Biochemist: The target is a DUF2911 domain-containing protein from a Chitinophagaceae bacterium: MKNNFKKWTAAAIGLVAVISVQAQAPAWPKIDKSPLDLVYFPNNLPLNKLDAKKPVENVKFRVLYSRPQKNNRTIFGADIVPYGKVWRLGANEATELETFVPVTIGNKKLPAGRYTLYALVNENDWTFIVNKETDIWGAYKYEESKDLVRVKVPVQKIDTPVEALGCKVEKTDKGANLVFAWDTVSAALPISF

The starting design is an 83-residue minibinder: DLEYDIELLTDEEKLAFFERFPYRSPSTPPNGEQVDLESLPPDLRERLNDPVRVLVDPDDPGRFFAVVDVDLVYRFRIRERSR

Structure prediction before any mutation:
């Protein structure tokens, strides 16, 4: 195989030799592959404010998160969301929970404010982590000392895979469940107020 | 018969990588030589979790970085498998 290294090196050089260098004017941002999205509680806000016949409802909280897609990849227990590691609950910016009233999460009453929401992901459970530092990219600079509360919840399996990371809010008697789902995995964070 | 050395960058390595190759600003193009993604062997592209960008390491021309849309970065080499 005396020339295979040269052919193999030439293949690697061929990868390098295709260089796209452009003189660039500033472009408008493309839509991100993991776009940001918002979820409100109560549901259907702010749309319901358009109906003058409905009582005025104030937003209790909202969640800002990015929505990565599965794209036929292995999600949980692999490089994208490894077990035993703190995850941003998204793809780019860490997920944020903004509350406009005091809320109770786990054993902690939190004042109205902005929080980062992480998850420590294991195969059969997630630990949701509410952290006081906001405006964070990923979990690279995650500081456990800034955690306000941790809530361990069981994983629930989903029959129909969720292609893009989803977040929904379900009303409960004491407040709401904040539900995240991706692929065949879901977990719910109880929030009371 | 191609063999790939693929390593996922640690969080500290990714922070150093993003300092060298600013990826986060849509108004700032990435530094460094880019590789045409369509030239990647399909099995390598799958193992790299379908990267959105591949860069040559300017300090080591036989090494590459693959950037994935879920904010992963791999470094890799392509070698011929020995028999």

How does it sit?

Structural biologist: All the structures and binding effects we discuss are computed, not measured. The binder's Asp11, Lys14 and Leu15 lie against target Tyr140, and Asp11 forms a salt bridge with target Lys85. Binder Asp71 engages target Arg88, Trp137 and Tyr140. The binder's Leu8, Val70, Leu72 and Tyr74 cover target Asp79 and Ile80, while its Asn49, Val52 and Asp69 meet the basic patch of target Lys33 and Arg73.

Biochemist: Binder Leu40 has no stable contact, while Asn49 hydrogen-bonds through its backbone to target Arg73. Would L40M with N49V give a firmer hold?

Structural biologist: No, the predicted hold is looser. The binder shifts, with Met40 meeting target Trp8 and Val49 touching target Arg73 and Ile80. Losing the hydrogen bond may outweigh the added packing.

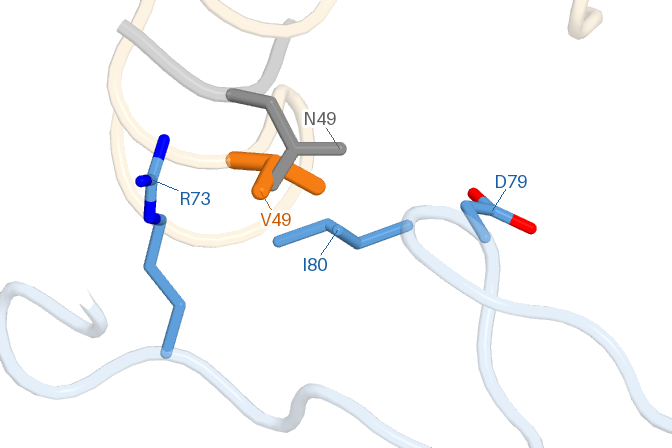
N49V near target Arg73, Asp79 and Ile80, with the old side chain gray, the new one orange and target residues blue. Only one of the repeated predictions is pictured each time, with dashes for its possible hydrogen bonds; only those that persist from model to model count as bonds in the text.

Biochemist: Binder Gln34 has no lasting partner, and Phe64 grazes target Ala12. What do Q34I and F64N do to binding?

Structural biologist: They greatly weaken predicted binding, and no reliable pose emerges. Replacing an aromatic strand residue with a small polar one might destabilize the binder's fold.

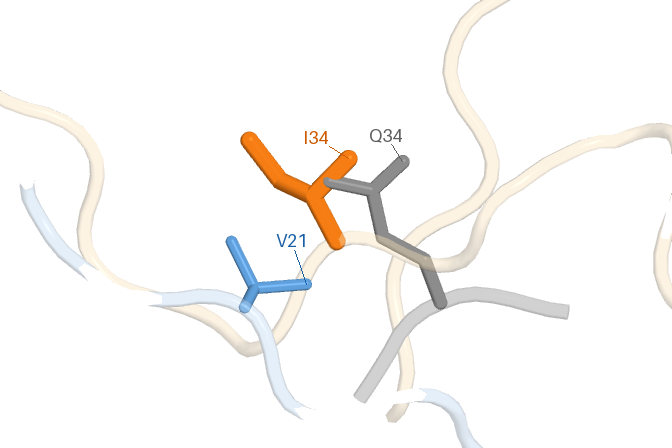
Q34I near target Val21.

Biochemist: Binder Leu15 rests on target Tyr140, while Glu80 makes no regular contact. What do L15F and E80R do to the strength of the complex?

Structural biologist: The modelled complex is far weaker, with no trustworthy placement. Phenylalanine could crowd that tyrosine, but there are no contacts to check.

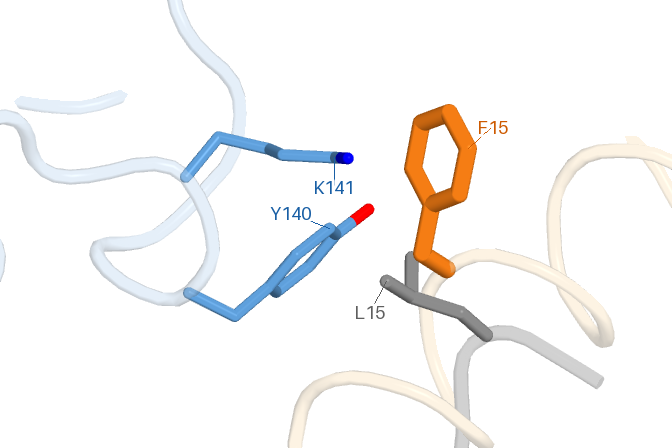
L15F near target Tyr140 and Lys141.

Biochemist: Binder Leu8 and Leu72 both touch target Asp79, and Leu72 also meets target Ile80. Would L8R with L72N grip more firmly?

Structural biologist: No, far less firmly in the prediction, which cannot settle on a pose. Both mutations remove hydrophobic surface that probably seats the binder on this loop.

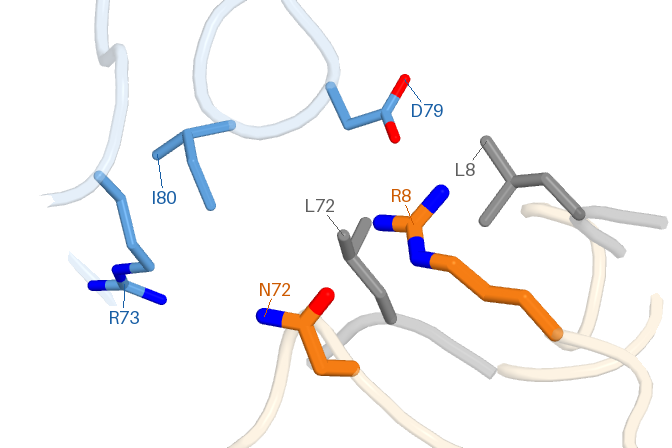
L72N and L8R with target Arg73, Asp79 and Ile80.

Biochemist: Binder Glu33 lacks a steady partner, and Val52 lies against the target's Lys33. How do E33K and V52D affect binding?

Structural biologist: They strengthen predicted binding, so this becomes the working design. Asp52 forms a salt bridge with target Lys33, plausibly a better match than valine, while the binder's new Lys33 only brushes target Ile19. The pose shifts, so some contacts now differ from the start.

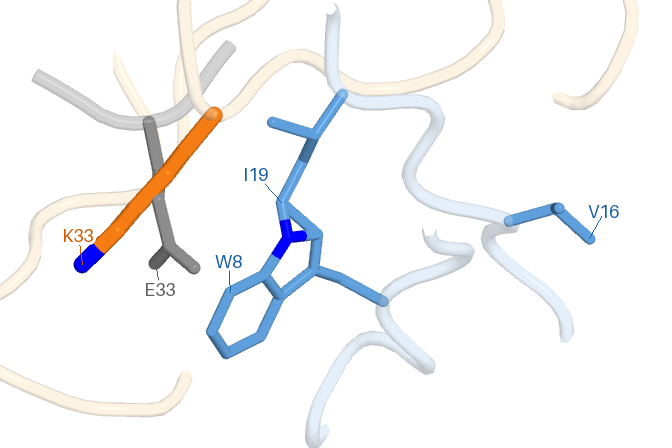
E33K with target Trp8, Val16 and Ile19.

Biochemist: Binder Asp36 now pairs backbones with target Val16, and Tyr74 hydrogen-bonds to target Asp79. What do D36S and Y74W do to the complex?

Structural biologist: They are predicted to weaken it sharply. Ser36 pairs with target Ser20 instead, Trp74 has no stable contact, and binder Leu72 leaves target Ile80. The missing tyrosine hydroxyl, a good donor for a carboxylate, may contribute.

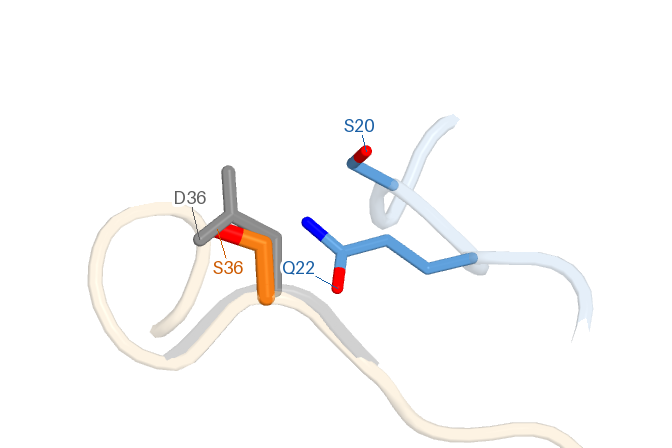
D36S near target Ser20 and Gln22, with the old binder overlaid on the new pose.

Biochemist: Binder Ser39 touches target Leu15 and hydrogen-bonds to the backbone of target Val16, while Leu40 skims that same leucine. Would S39F with L40W hold more tightly?

Structural biologist: No, the computed hold is much weaker, with no dependable pose. Phenylalanine cannot supply serine's hydrogen bond, and two bulky aromatics may not fit.

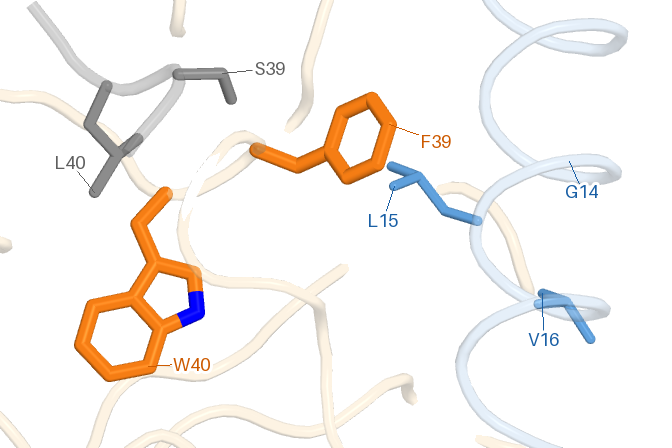
S39F and L40W with target Gly14, Leu15 and Val16.

Biochemist: Binder Gln34 pairs backbones with target Val18, and Asn49 holds target Arg73. What do Q34P and N49G do to binding?

Structural biologist: Predicted binding weakens. Pro34 only grazes target Ser20 and Val21, Gly49 disengages, and binder Tyr74 loses its bond to target Asp79. Proline's missing amide hydrogen and glycine's flexibility could each unsettle these loops.

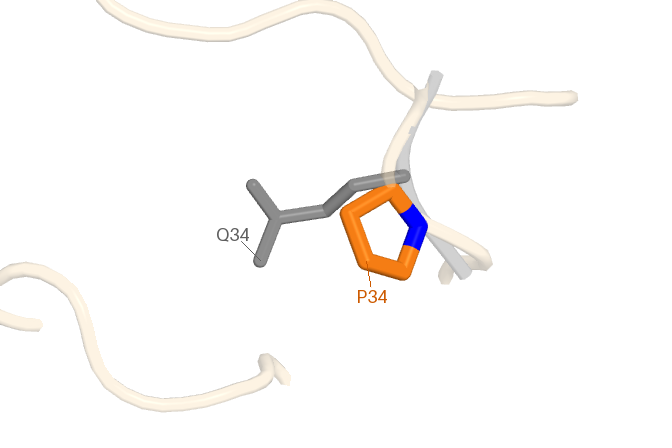
Q34P, with the old binder overlaid on the new pose and no target residue close enough to draw.

Biochemist: Binder Pro22 has no persistent contact, and Phe64 now rests on target Leu15. How do P22G and F64Y change the strength of the complex?

Structural biologist: They strengthen it in the model, and both join the working design. The pose shifts, but neither new residue steadily touches the target, so the contacts leave this gain unexplained.

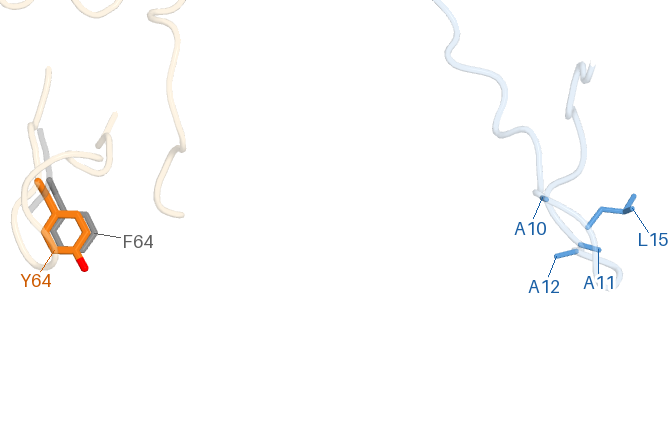
F64Y with target Ala10, Ala11, Ala12 and Leu15.

Biochemist: Binder Phe18 lies on target Tyr140, while Asp69 touches target Lys33 and pairs with target Arg73. Would F18M with D69E tighten the hold?

Structural biologist: No, it is expected to loosen greatly. Both retain those contacts, and Glu69 adds a hydrogen bond to target Ser34. The binder shifts, but the contacts offer no clear cause.

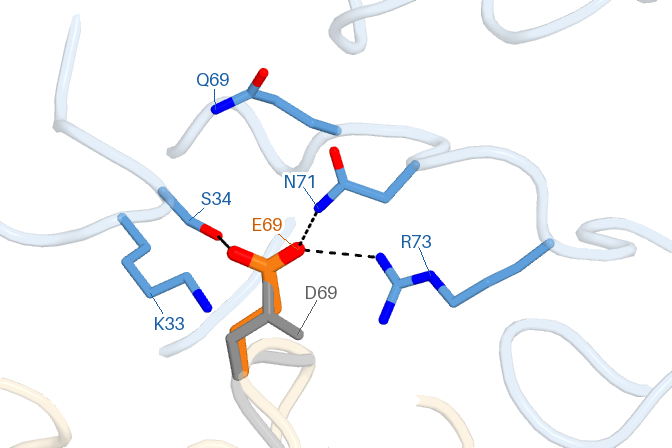
D69E with target Lys33, Ser34 and Arg73, the old binder overlaid on the new pose.

Biochemist: Binder Asp11 pairs with target Lys85 and touches target Tyr140. What does D11Q do to binding alongside D69E, again at the salt bridge to target Arg73?

Structural biologist: Computed binding falls steeply, leaving no credible pose. Neutral glutamine cannot form a salt bridge, though D69E is also suspect, being shared by two poor designs.

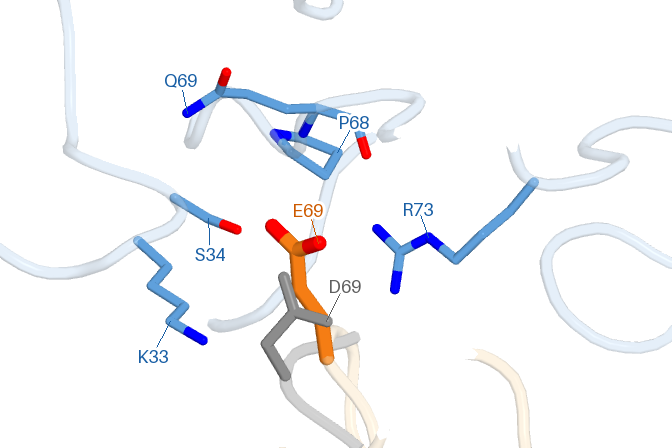
D69E with target Lys33, Ser34 and Arg73, the variant overlaid on the earlier pose.

Biochemist: Binder Val70 touches target Ile80, while Asp71 pairs with target Arg88 and hydrogen-bonds to target Trp137 and Tyr140. What do V70S and D71Y do to the complex?

Structural biologist: They weaken the modelled complex severely. Ser70 bonds to target Asn92, and Tyr71 finds new partners including target Ile80, Trp87 and Gly90. However, binder Asp52 loses its salt bridge to target Lys33, suggesting that accommodating the ring displaces other contacts.

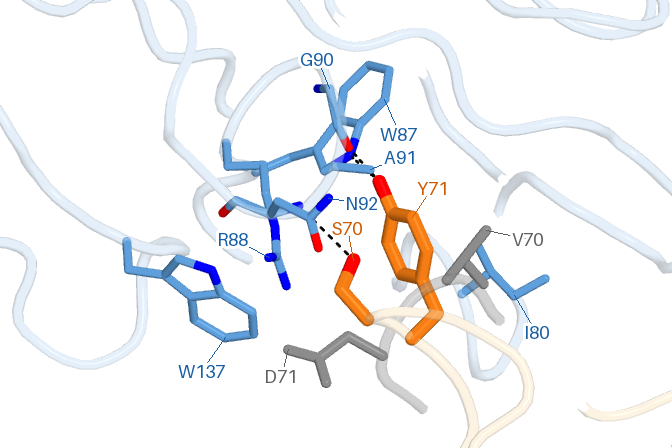
D71Y and V70S with target Ile80, Trp87, Arg88, Gly90 and Asn92.

Biochemist: Binder Leu8 touches target Asp79, and Asp50 has no regular partner. Would L8V with D50N bind more firmly?

Structural biologist: No, less firmly by prediction. Val8 keeps that contact in a shifted pose, and Asn50 brushes target Asn71 and Arg73. Removing a negative charge near that arginine may be unfavorable.

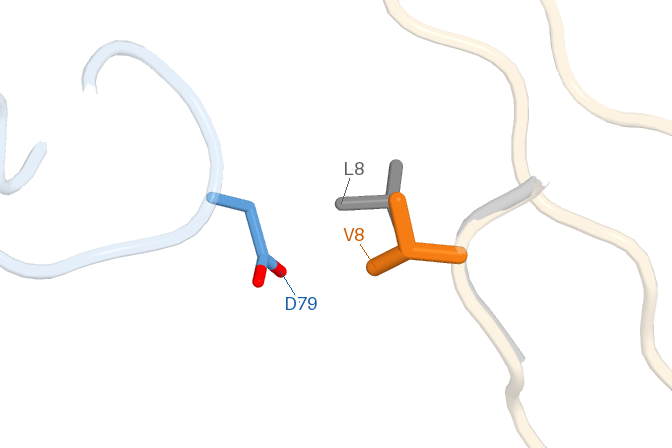
L8V near target Asp79, with the old binder overlaid on the new pose.

Biochemist: Binder Glu3 makes no lasting contact, whereas Asn49 bonds to target Arg73. What do E3Y and N49G do to binding?

Structural biologist: Predicted binding is far weaker. Neither new residue engages the target, and binder Leu72 slips off target Ile80. Both Gly49 designs lose that packing, hinting that asparagine helps position the binder.

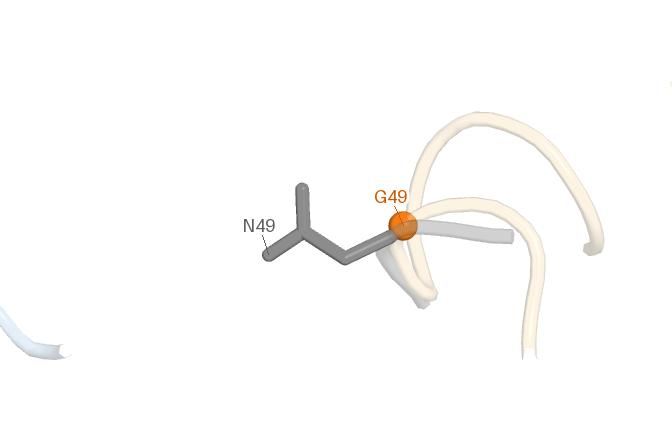
N49G, with the old binder overlaid on the new pose and no target residue within drawing range.

Biochemist: Binder Leu8 meets target Asp79, and Lys14 meets target Tyr140. What do L8R and K14F do to the strength of the complex?

Structural biologist: They lower its predicted strength. Both contacts persist, but Arg8 approaches target Lys85, which probably repels it. Target Tyr140 also loses packing from binder Phe18 and a hydrogen bond from binder Asp71.

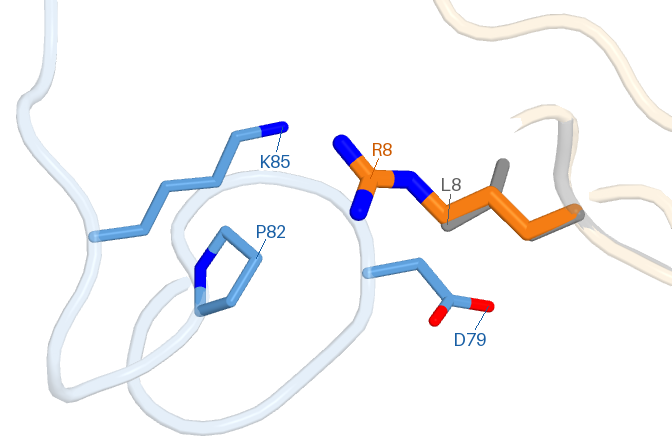
L8R with target Asp79, Pro82 and Lys85, the old binder overlaid on the new pose.

Biochemist: Binder Asn49 holds target Arg73, and Val70 covers target Ile80. Would N49Y with V70D give a firmer grip?

Structural biologist: No, the modelled grip is much looser. Asp70 gains a salt bridge to target Arg73, but Tyr49 touches that arginine without the backbone bond. Binder Leu72 and Tyr74 lose interactions with target Asp79, so the new charge pair may draw the binder out of place.

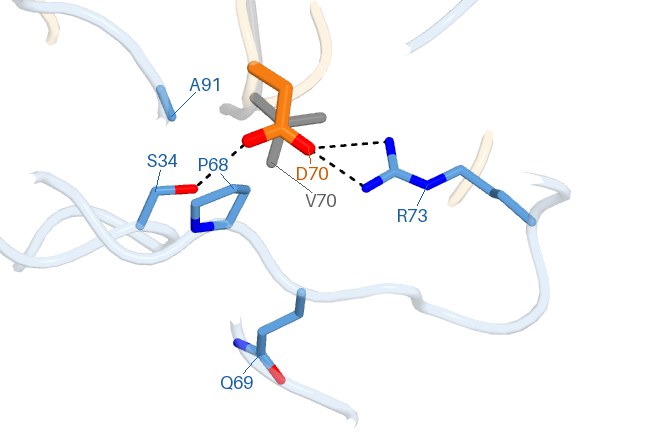
V70D with target Ser34, Pro68 and Arg73, the old binder overlaid on the new pose.

Biochemist: Binder Arg63 has no steady partner, while Asp71 engages target Arg88, Trp137 and Tyr140. What do R63Y and D71G do to binding?

Structural biologist: They strengthen predicted binding and enter the working design. Tyr63 makes no stable contact, and Gly71 keeps only the backbone hydrogen bond to target Tyr140. Binder Leu15 now reaches target Lys141, and Asn49 reaches target Ile80. Removing the aspartate side chain may let the binder settle better, though neither mutation appears alone.

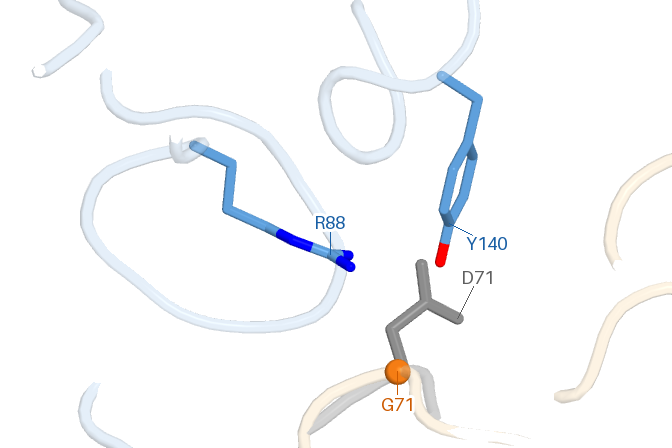
D71G near target Arg88 and Tyr140, with the old binder overlaid on the new pose.

Biochemist: Which design is best overall?

Structural biologist: The one carrying P22G, E33K, V52D, R63Y, F64Y and D71G, which has a confidently modelled interface and is predicted to bind far better than the start: DLEYDIELLTDEEKLAFFERFGYRSPSTPPNGKQVDLESLPPDLRERLNDPDRVLVDPDDPGYYFAVVDVGLVYRFRIRERSR

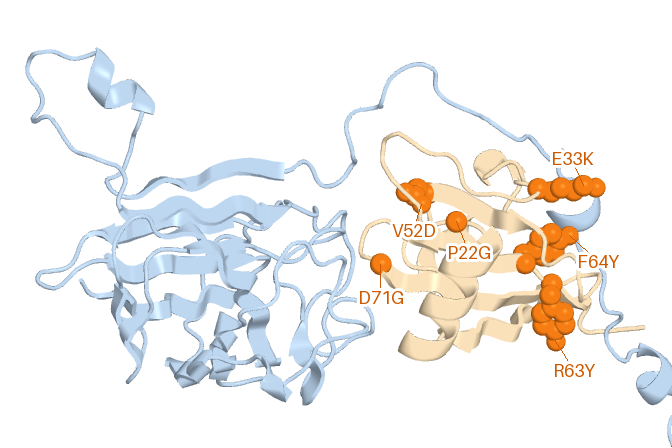
The final complex, with the target pale blue, the binder pale orange and side chains that differ from the start as orange spheres.

Biochemist: So what does this target want from a binder?

Structural biologist: The mutations come in pairs, so individual preferences are inferences. The predictions favor hydrophobic binder residues Leu8, Val70 and Leu72 over target Asp79 and Ile80, with Tyr74 donating a hydrogen bond. They favor surrounding target Tyr140 with the binder's Lys14, Leu15 and Phe18, while Asp11 pairs with target Lys85. Near target Lys33 and Arg73, they prefer short acidic side chains at binder positions 52 and 69, plus Asn49 with its backbone bond. At binder position 71, glycine's backbone appears sufficient.

They disfavor designs with polar replacements at binder positions 70 or 72, positive charge at 8, or bulky aromatics at 15, 39, 49 or 71. Above all, they disfavor gaining new contacts at the expense of those with target Arg73, Asp79 and Ile80.